# Side-chain replacements in a minibinder for a Lactobacillus helveticus transposase domain protein

The target is a transposase domain protein from Lactobacillus helveticus.

Target sequence: MDALVQKKKEPTKTEIAQAITELRHELGLAVKKIIEIINTNEDLPHISRSNYYDAYTRDDKDQVNHGDVIARIQEIYDEIKNRYVAPGYRRITHILHREGYQINRKIVNRLMRKMDLYGYVMKRRHP

Starting binder: SRRSEREEFREVRREALRLYREAKRRLARGEDVSEPVRRLTRAAKFFLHAMQSKDPDIAREARALARPLIAFLLMIKARERRQ

The predicted pose of the binder on its target:
């Protein structure tokens, strides 16, 4: 009885990891920073970076790390593209940096491939 | 200015303490905490920024407030995910 009651009252490591992801995106914190805050607080269970990431599948880890950027990439792509041109990862990375995102160009490229977003310039024949 | 920064910091601190007490009351009664949590999240962002203040008293106090506030918000979000 006591063990079952305690388990219902306390969040699991998975629930904590999911809450960390949501909160750190809202606060603009890196994973390392919010975990540091958690581990200096006596009222919270200790969590390692590996424990945090183990709560997620490999496919989910990009959403965990870059969910806010993923949403912004899609918006930028849709705002710029037309039937003749779409922005590639280099241009989208430049725009993201100007908007204050700190993300590596190689990561933007990987995310865009996963999102099936590619840059193009279609040749036009002048009638 | 330092005086304007101190006044703003004190106002945010006072409001955060009020919201914290309100959120705890609602939790004890099983009431919805969405509004105070939303406002406390904004206060947490303010304190995280204030940790970088050139005023060492503000930076120290902002750090002292941010850590327990973030822990509180985390526990609320974690418990919401149980369902």

Every structure and every effect on binding described here comes from computation, not from experiment.

## 1. A71N

A71, in the binder's third helix, rests against target N41 and L44. With A71N, predicted affinity is unchanged, so the starting sequence remains the working design.

Asparagine touches the same residues, while binder R79 ends up near the like-charged target K8. The site seems to accept a modest polar side chain without rewarding it.

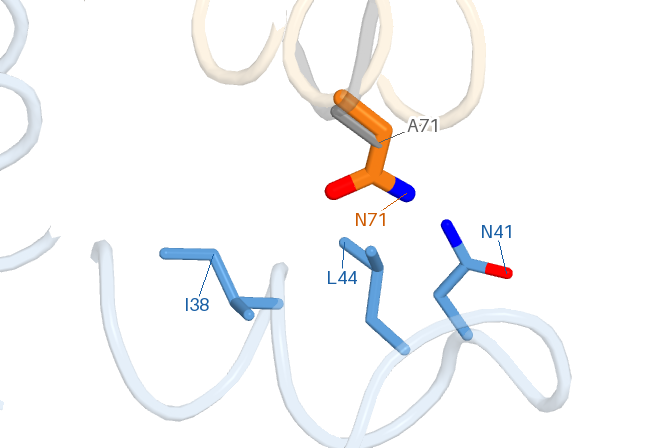
A71N beside target I38, N41 and L44, with the old side chain in gray, the new one in orange and target residues in blue. Only one of the repeated predictions is pictured each time, with dashes for its possible hydrogen bonds; the discussion ignores those that don't recur across predictions.

## 2. K45R + L74H

Binder K45, in the second helix, leans on target L27, and L74, in the third, sits among target A19, I20 and I38. This variant is predicted to perform far worse than the working design and is dropped.

It cannot be placed reliably on the target. Polar histidine in a hydrophobic patch is the likelier culprit, but the two replacements are not separated.

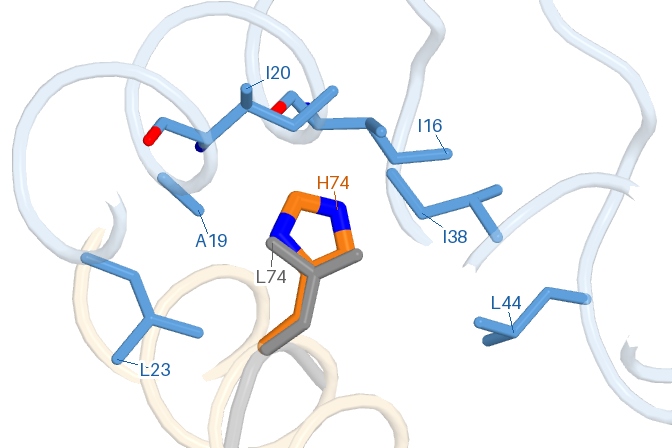
L74H laid onto the earlier design's pose, with target A19, I20, L23 and I38.

## 3. I70R + R79K

In the binder's third helix, I70 contacts target L27, I34 and I37, while R79 only grazes K9 and P11. Of the two designs, the better predicted binder is the working design, by a wide margin.

No dependable binding mode emerges. R79K is conservative and peripheral, so I suspect the charge that I70R pushes into an aliphatic surface.

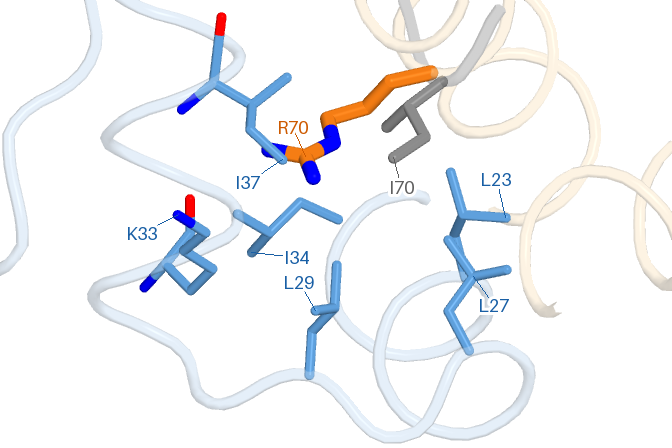
I70R laid onto the earlier design's pose, with target L27, I34 and I37.

## 4. M51N + R82Q

Binder M51, in the second helix, brushes target K33, and R82, near the C-terminus, lies against target K8 and E15. Predicted affinity improves greatly, and this variant becomes the working design.

N51 makes no lasting target contact. Q82 hydrogen-bonds to the backbone of target K9 and E10 and touches P11 and E15, while binder R67 gains a hydrogen bond to target T40. A neutral amide plausibly suits this lysine-rich loop better than a positive charge, though M51N may also contribute.

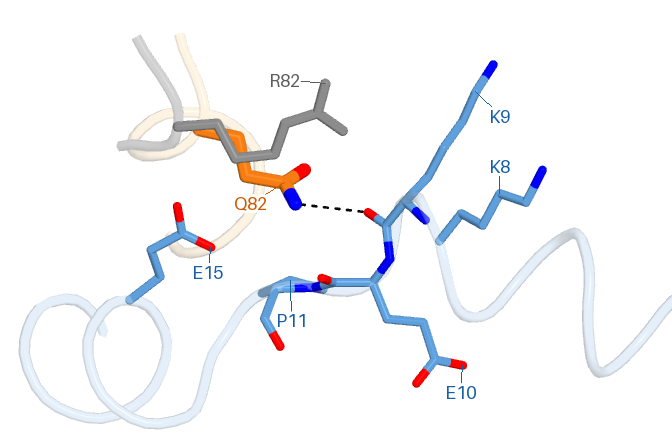
R82Q with target K8, K9, E10, P11 and E15.

## 5. L74N

Binder L74 now nestles against target A19, I20, L23 and I38. Predicted affinity falls far below that of the working design, so leucine stays.

The variant has no trustworthy pose. Asparagine is about leucine's size, but its amide needs hydrogen-bond partners that these side chains cannot supply. As a lone replacement, it is good evidence that position 74 needs to be hydrophobic.

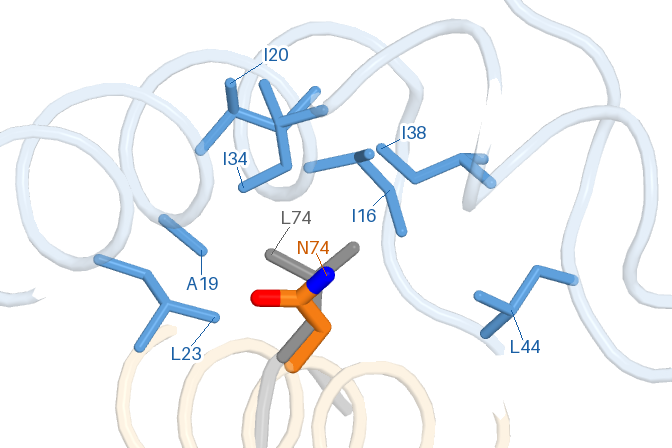
L74N laid onto the earlier design's pose, with target A19, I20, L23 and I38.

## 6. E80R + R81L

At the end of the binder's third helix, E80 has no regular target contact, while R81 touches target Q18 and forms a salt bridge with E22. The variant is predicted to perform on par with the working design and is not adopted.

R80 also stays clear of the target. L81 gives up the salt bridge and lies along target E15, Q18 and A19, so nonpolar contact may compensate for the lost charge pair.

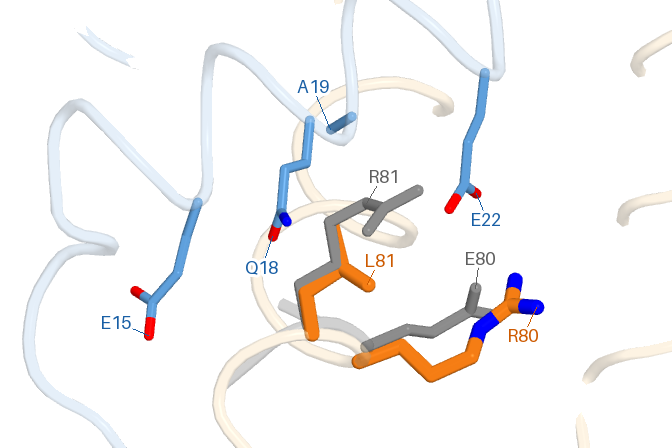
E80R + R81L with target E15, Q18, A19 and E22.

## 7. A71S

In the working design, binder A71 contacts target L44. Neither design comes out as the better predicted binder, so alanine stays.

Serine touches target N41 and L44 and hydrogen-bonds to N41. However, binder R67 loses its bond to target T40, and binder L74 loses contact with target L23. These changes may simply cancel.

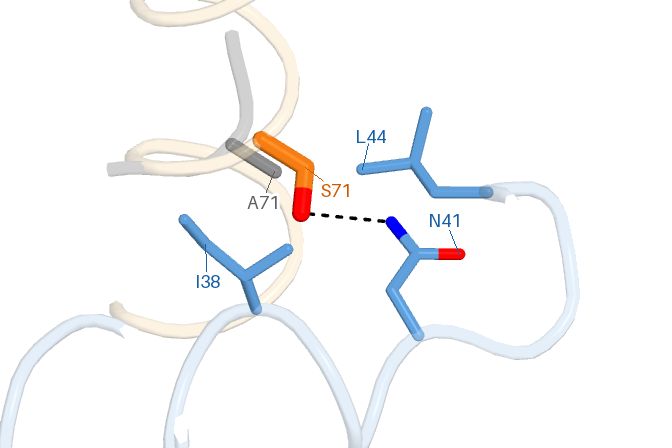
A71S with target I38, N41 and L44.

## 8. R81A + Q82N

Binder R81 contacts target Q18 and pairs with E22, while Q82 bonds to the K9 and E10 backbone and touches P11 and E15. Predicted affinity is lower than the working design's, and the variant is set aside.

Both shorter side chains reach only target E15. Binder K77 also loses its salt bridge to target E22, and A71 its contact with L44. The helix end probably needs more reach, although the loss cannot be assigned to either replacement.

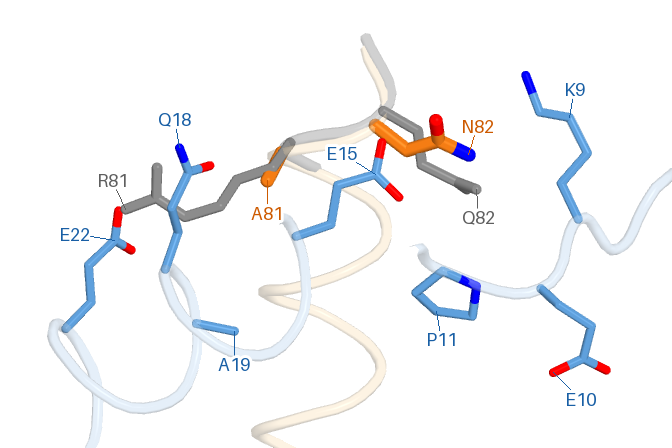
R81A + Q82N with target K9, E10, P11, E15, Q18 and E22.

## 9. L48I

L48, in the binder's second helix, meets target L27 and L29. L48I is expected to bind about as well as the working design, which is kept.

Isoleucine touches the same leucines, though binder A71 slips off target L44. This hydrophobic spot appears indifferent to where the side chain branches.

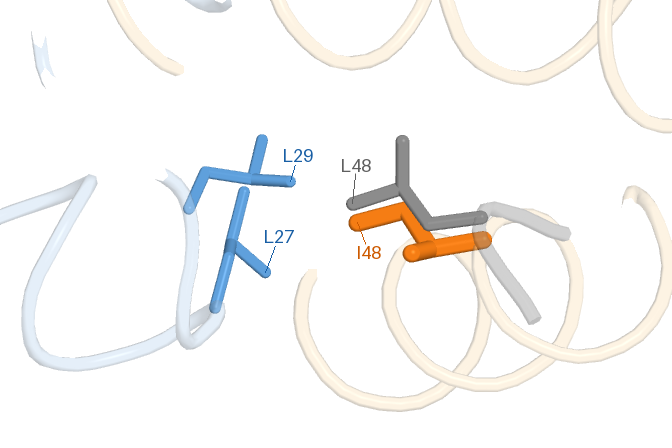
L48I with target L27 and L29.

## 10. L48K + A78S

Binder L48 covers target L27 and L29, and A78, in the third helix, faces target P11 and I16. The working design is the better predicted binder of the two and stays.

K48 still reaches both leucines, but S78 keeps only P11. Binder Q82 trades its bond to the target K9 backbone for one to E15, binder A44 gains target L27, and binder A71 loses target L44. Both replacements put polar groups against nonpolar surfaces, so either could be responsible.

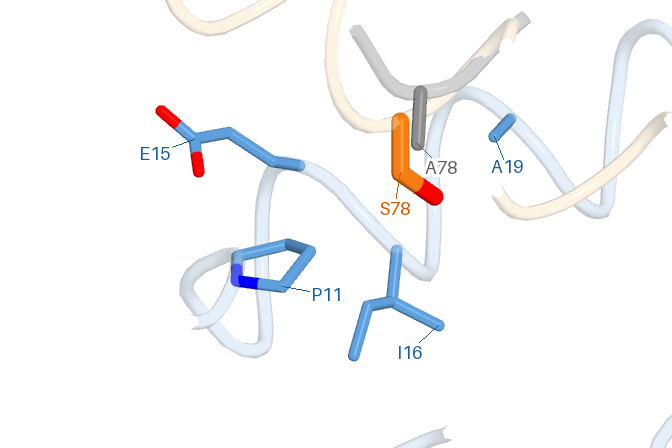
A78S with target P11, E15, I16 and A19.

## 11. L74F

Binder L74 occupies the patch formed by target A19, I20, L23 and I38. Predicted affinity improves with L74F, making this the working design.

The ring keeps A19, I20 and I38 and extends to target I16, L44 and P45. Binder L48, A71 and M75 lose contact with target L27, L44 and P11, respectively. Phenylalanine apparently fills the pocket well enough to outweigh that, consistent with the poor predictions for histidine and asparagine.

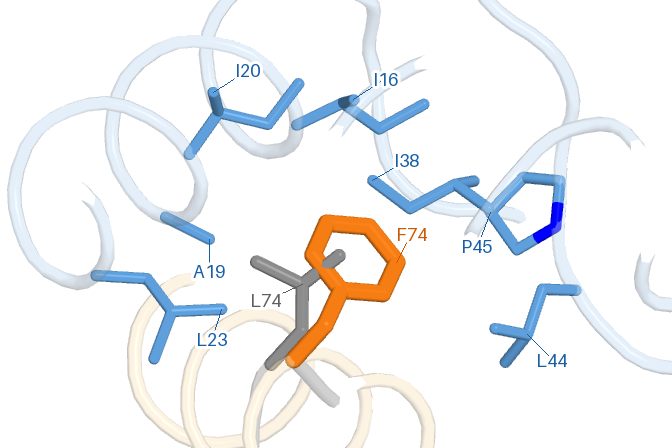
L74F with target I16, A19, I20, I38, L44 and P45.

## 12. A71F

Binder A71 now only skims target I37, N41 and L44. A71F is predicted to perform far worse than the working design and is discarded.

F71 contacts target I38, N41 and L44, and binder A78 gains target P11. Meanwhile, binder F74 loses target P45 and Q82 loses P11. The contacts alone hardly explain so large a drop, but a second ring may crowd F74, which also uses I38 and L44.

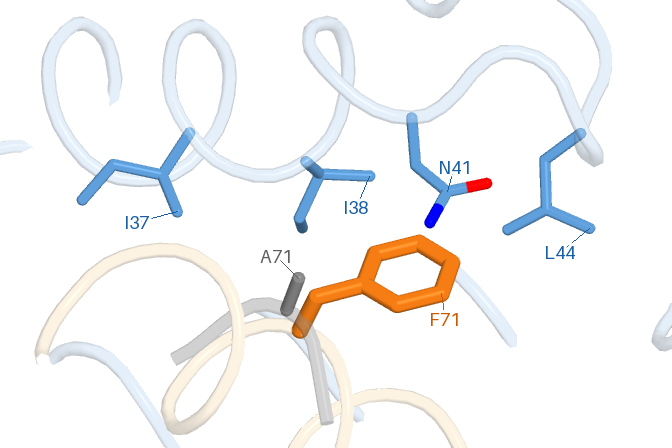
A71F with target I37, I38, N41 and L44.

## 13. A71P

This variant again replaces binder A71, which sits lightly by target I37, N41 and L44. The prediction favors neither design, so the working design stands.

P71 touches target I37 and N41. Binder L48 regains target L27, F74 swaps target P45 for I47, and R67 loses target I37 and T40. Proline usually disturbs a helix, yet here it is tolerated like serine and asparagine, suggesting that compactness matters most.

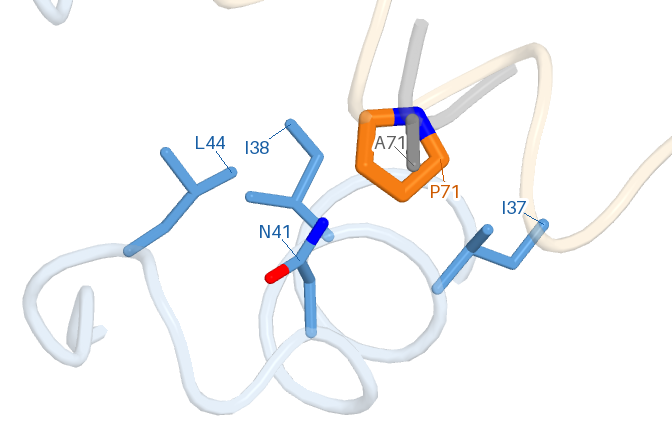
A71P with target I37, I38, N41 and L44.

## 14. T41H + R67F

Binder T41, in the second helix, touches target E26. R67, in the third, contacts target I37 and hydrogen-bonds to T40, though it lies near the positive K33. Predicted affinity drops sharply, and neither replacement is kept.

The modelled complex is too uncertain to read contacts from. Phenylalanine cannot make arginine's hydrogen bond, but variants 7 and 13 lose that bond at no overall cost. Poor fit of either new ring may matter more.

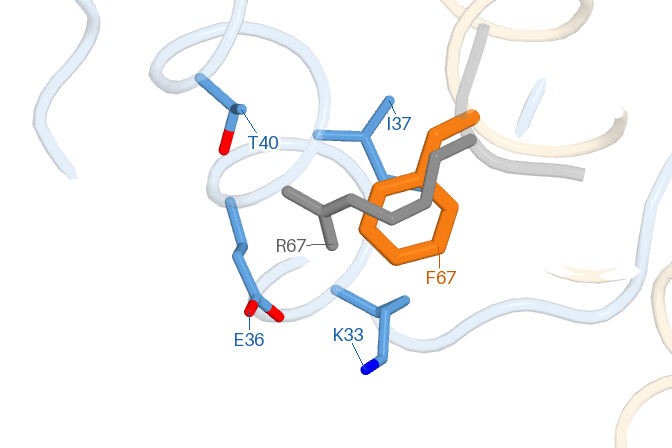
R67F with target K33, E36, I37 and T40.

## 15. R81Y + Q82M

Binder R81 touches target E15 and Q18 and pairs with E22, while Q82 bonds to the K9 backbone and contacts P11 and E15. The variant is predicted to match the working design and is not carried forward.

Y81 lies along target E15, Q18, A19 and E22, hydrogen-bonding to E22. M82 spreads over target K9, E10, P11 and E15. Compared with variant 8, this suggests that longer side chains can make up in surface contact for lost polar interactions.

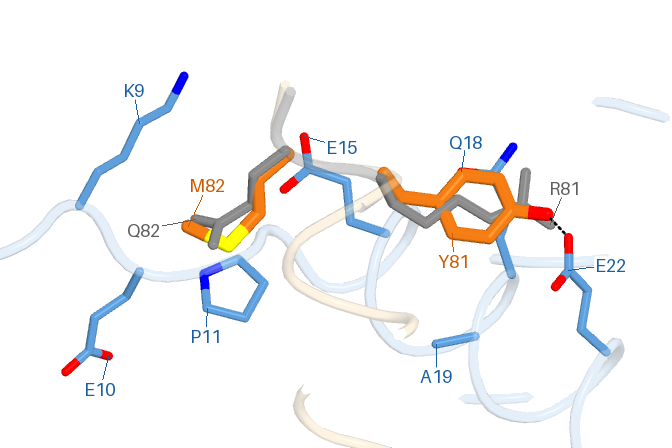
R81Y + Q82M with target K9, E10, P11, E15, Q18, A19 and E22.

## 16. A78I + R81L

Binder A78 now makes only faint contact with target A19, and R81 touches target E15 and Q18 and pairs with E22. Of the two designs, the variant is the better predicted binder, and it becomes the working design.

I78 reaches target P11, I16 and A19, while L81 contacts E15, Q18, A19 and R113. Binder E80 gains a salt bridge to target R113 and a backbone hydrogen bond to N109, though binder K77 now sits near R113's like charge. R81L gave no gain alongside E80R, so I78 filling a hydrophobic gap is an attractive explanation, but it is never tested alone.

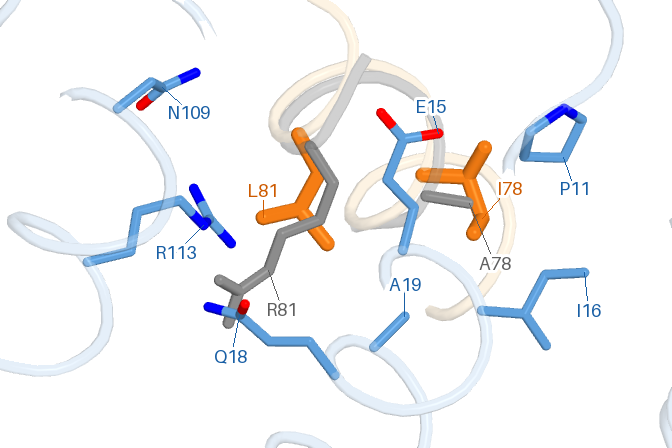
A78I + R81L, with the old binder laid onto the new pose, beside target P11, E15, I16, A19, N109 and R113.

## 17. K77V

K77, in the binder's third helix, runs along target A19, E22 and L23 and forms salt bridges with E22 and E26, close to R113. Predicted affinity is diminished, so lysine stays.

Valine touches only A19 and E22. Binder F74, L81 and Q82 also lose target I20, R113 and P11, respectively. Any relief from repulsion by R113 seems too small to repay the lost salt bridges and reach.

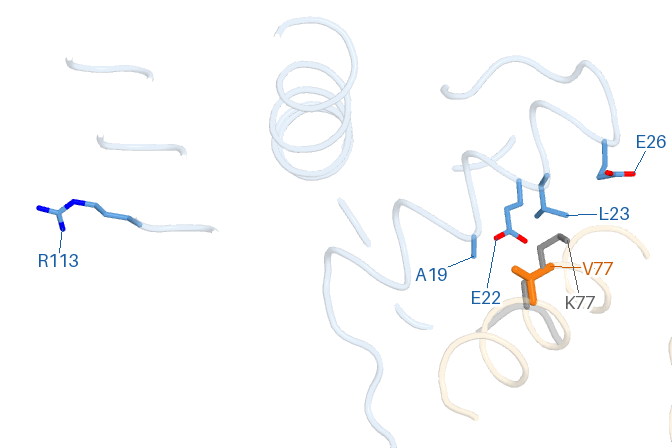
K77V with target A19, E22, L23, E26 and R113.

## 18. K45N + L48I

In the binder's second helix, K45 touches target L27 and L48 touches L29. The variant is predicted to perform about as well as the working design, which stays.

N45 keeps L27 and hydrogen-bonds to the target E26 backbone. I48 contacts both L27 and L29, while binder Q82 loses target P11. This edge of the interface appears tolerant, with little to gain from these replacements.

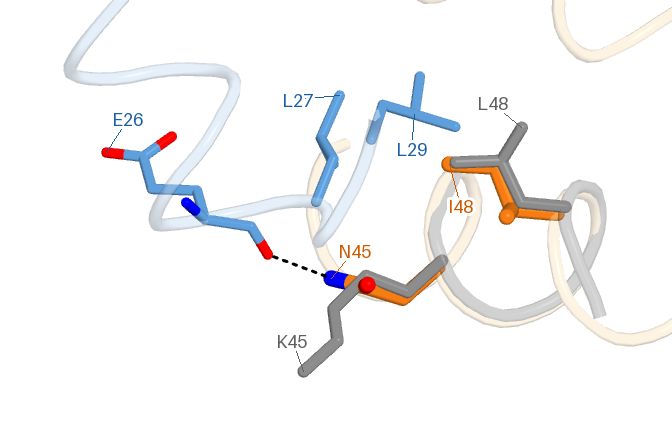
K45N + L48I with target E26, L27 and L29.

## What the predictions favor

The best design is variant 16, which carries M51N, L74F, A78I, R81L and R82Q. It is predicted to bind far better than the starting binder, with a confidently modelled interface.

Final binder: SRRSEREEFREVRREALRLYREAKRRLARGEDVSEPVRRLTRAAKFFLHANQSKDPDIAREARALARPLIAFLFMIKIRELQQ

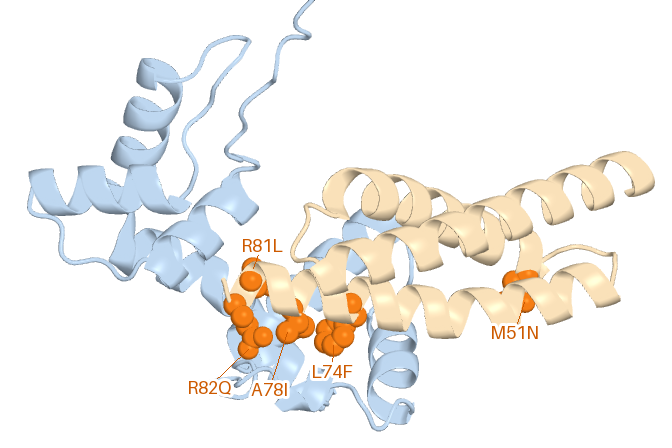
The final complex, with the target in pale blue, the binder in pale orange and side chains that differ from the start as orange spheres.

The binder's third helix carries most of the interface. The predictions favor a large hydrophobic side chain at 74, with phenylalanine the best of those tried in the pocket lined by target I16, A19, I20, L23, I38, L44 and P45. Aliphatic residues flank it, with I70 on target L27 and I37, and I78 on P11, I16 and A19. Position 77 does better with lysine than valine, probably because it reaches target E22 and E26.

Around that core, binder R67 and E80 pair with target E36 and R113 in the final model, though neither is tested alone. Positions 81 and 82 appear to need some length, such as leucine and glutamine. Position 71 should stay compact, while 48 accepts leucine or isoleucine against target L27 and L29.

The clearest things to avoid are a polar residue at 74, a bulky ring at 71 beside F74, and loss of the lysine at 77. Paired replacements also argue, less directly, against a charge at 70, added polarity at 48 and 78, rings at 41 and 67, and shortening 81 and 82 together.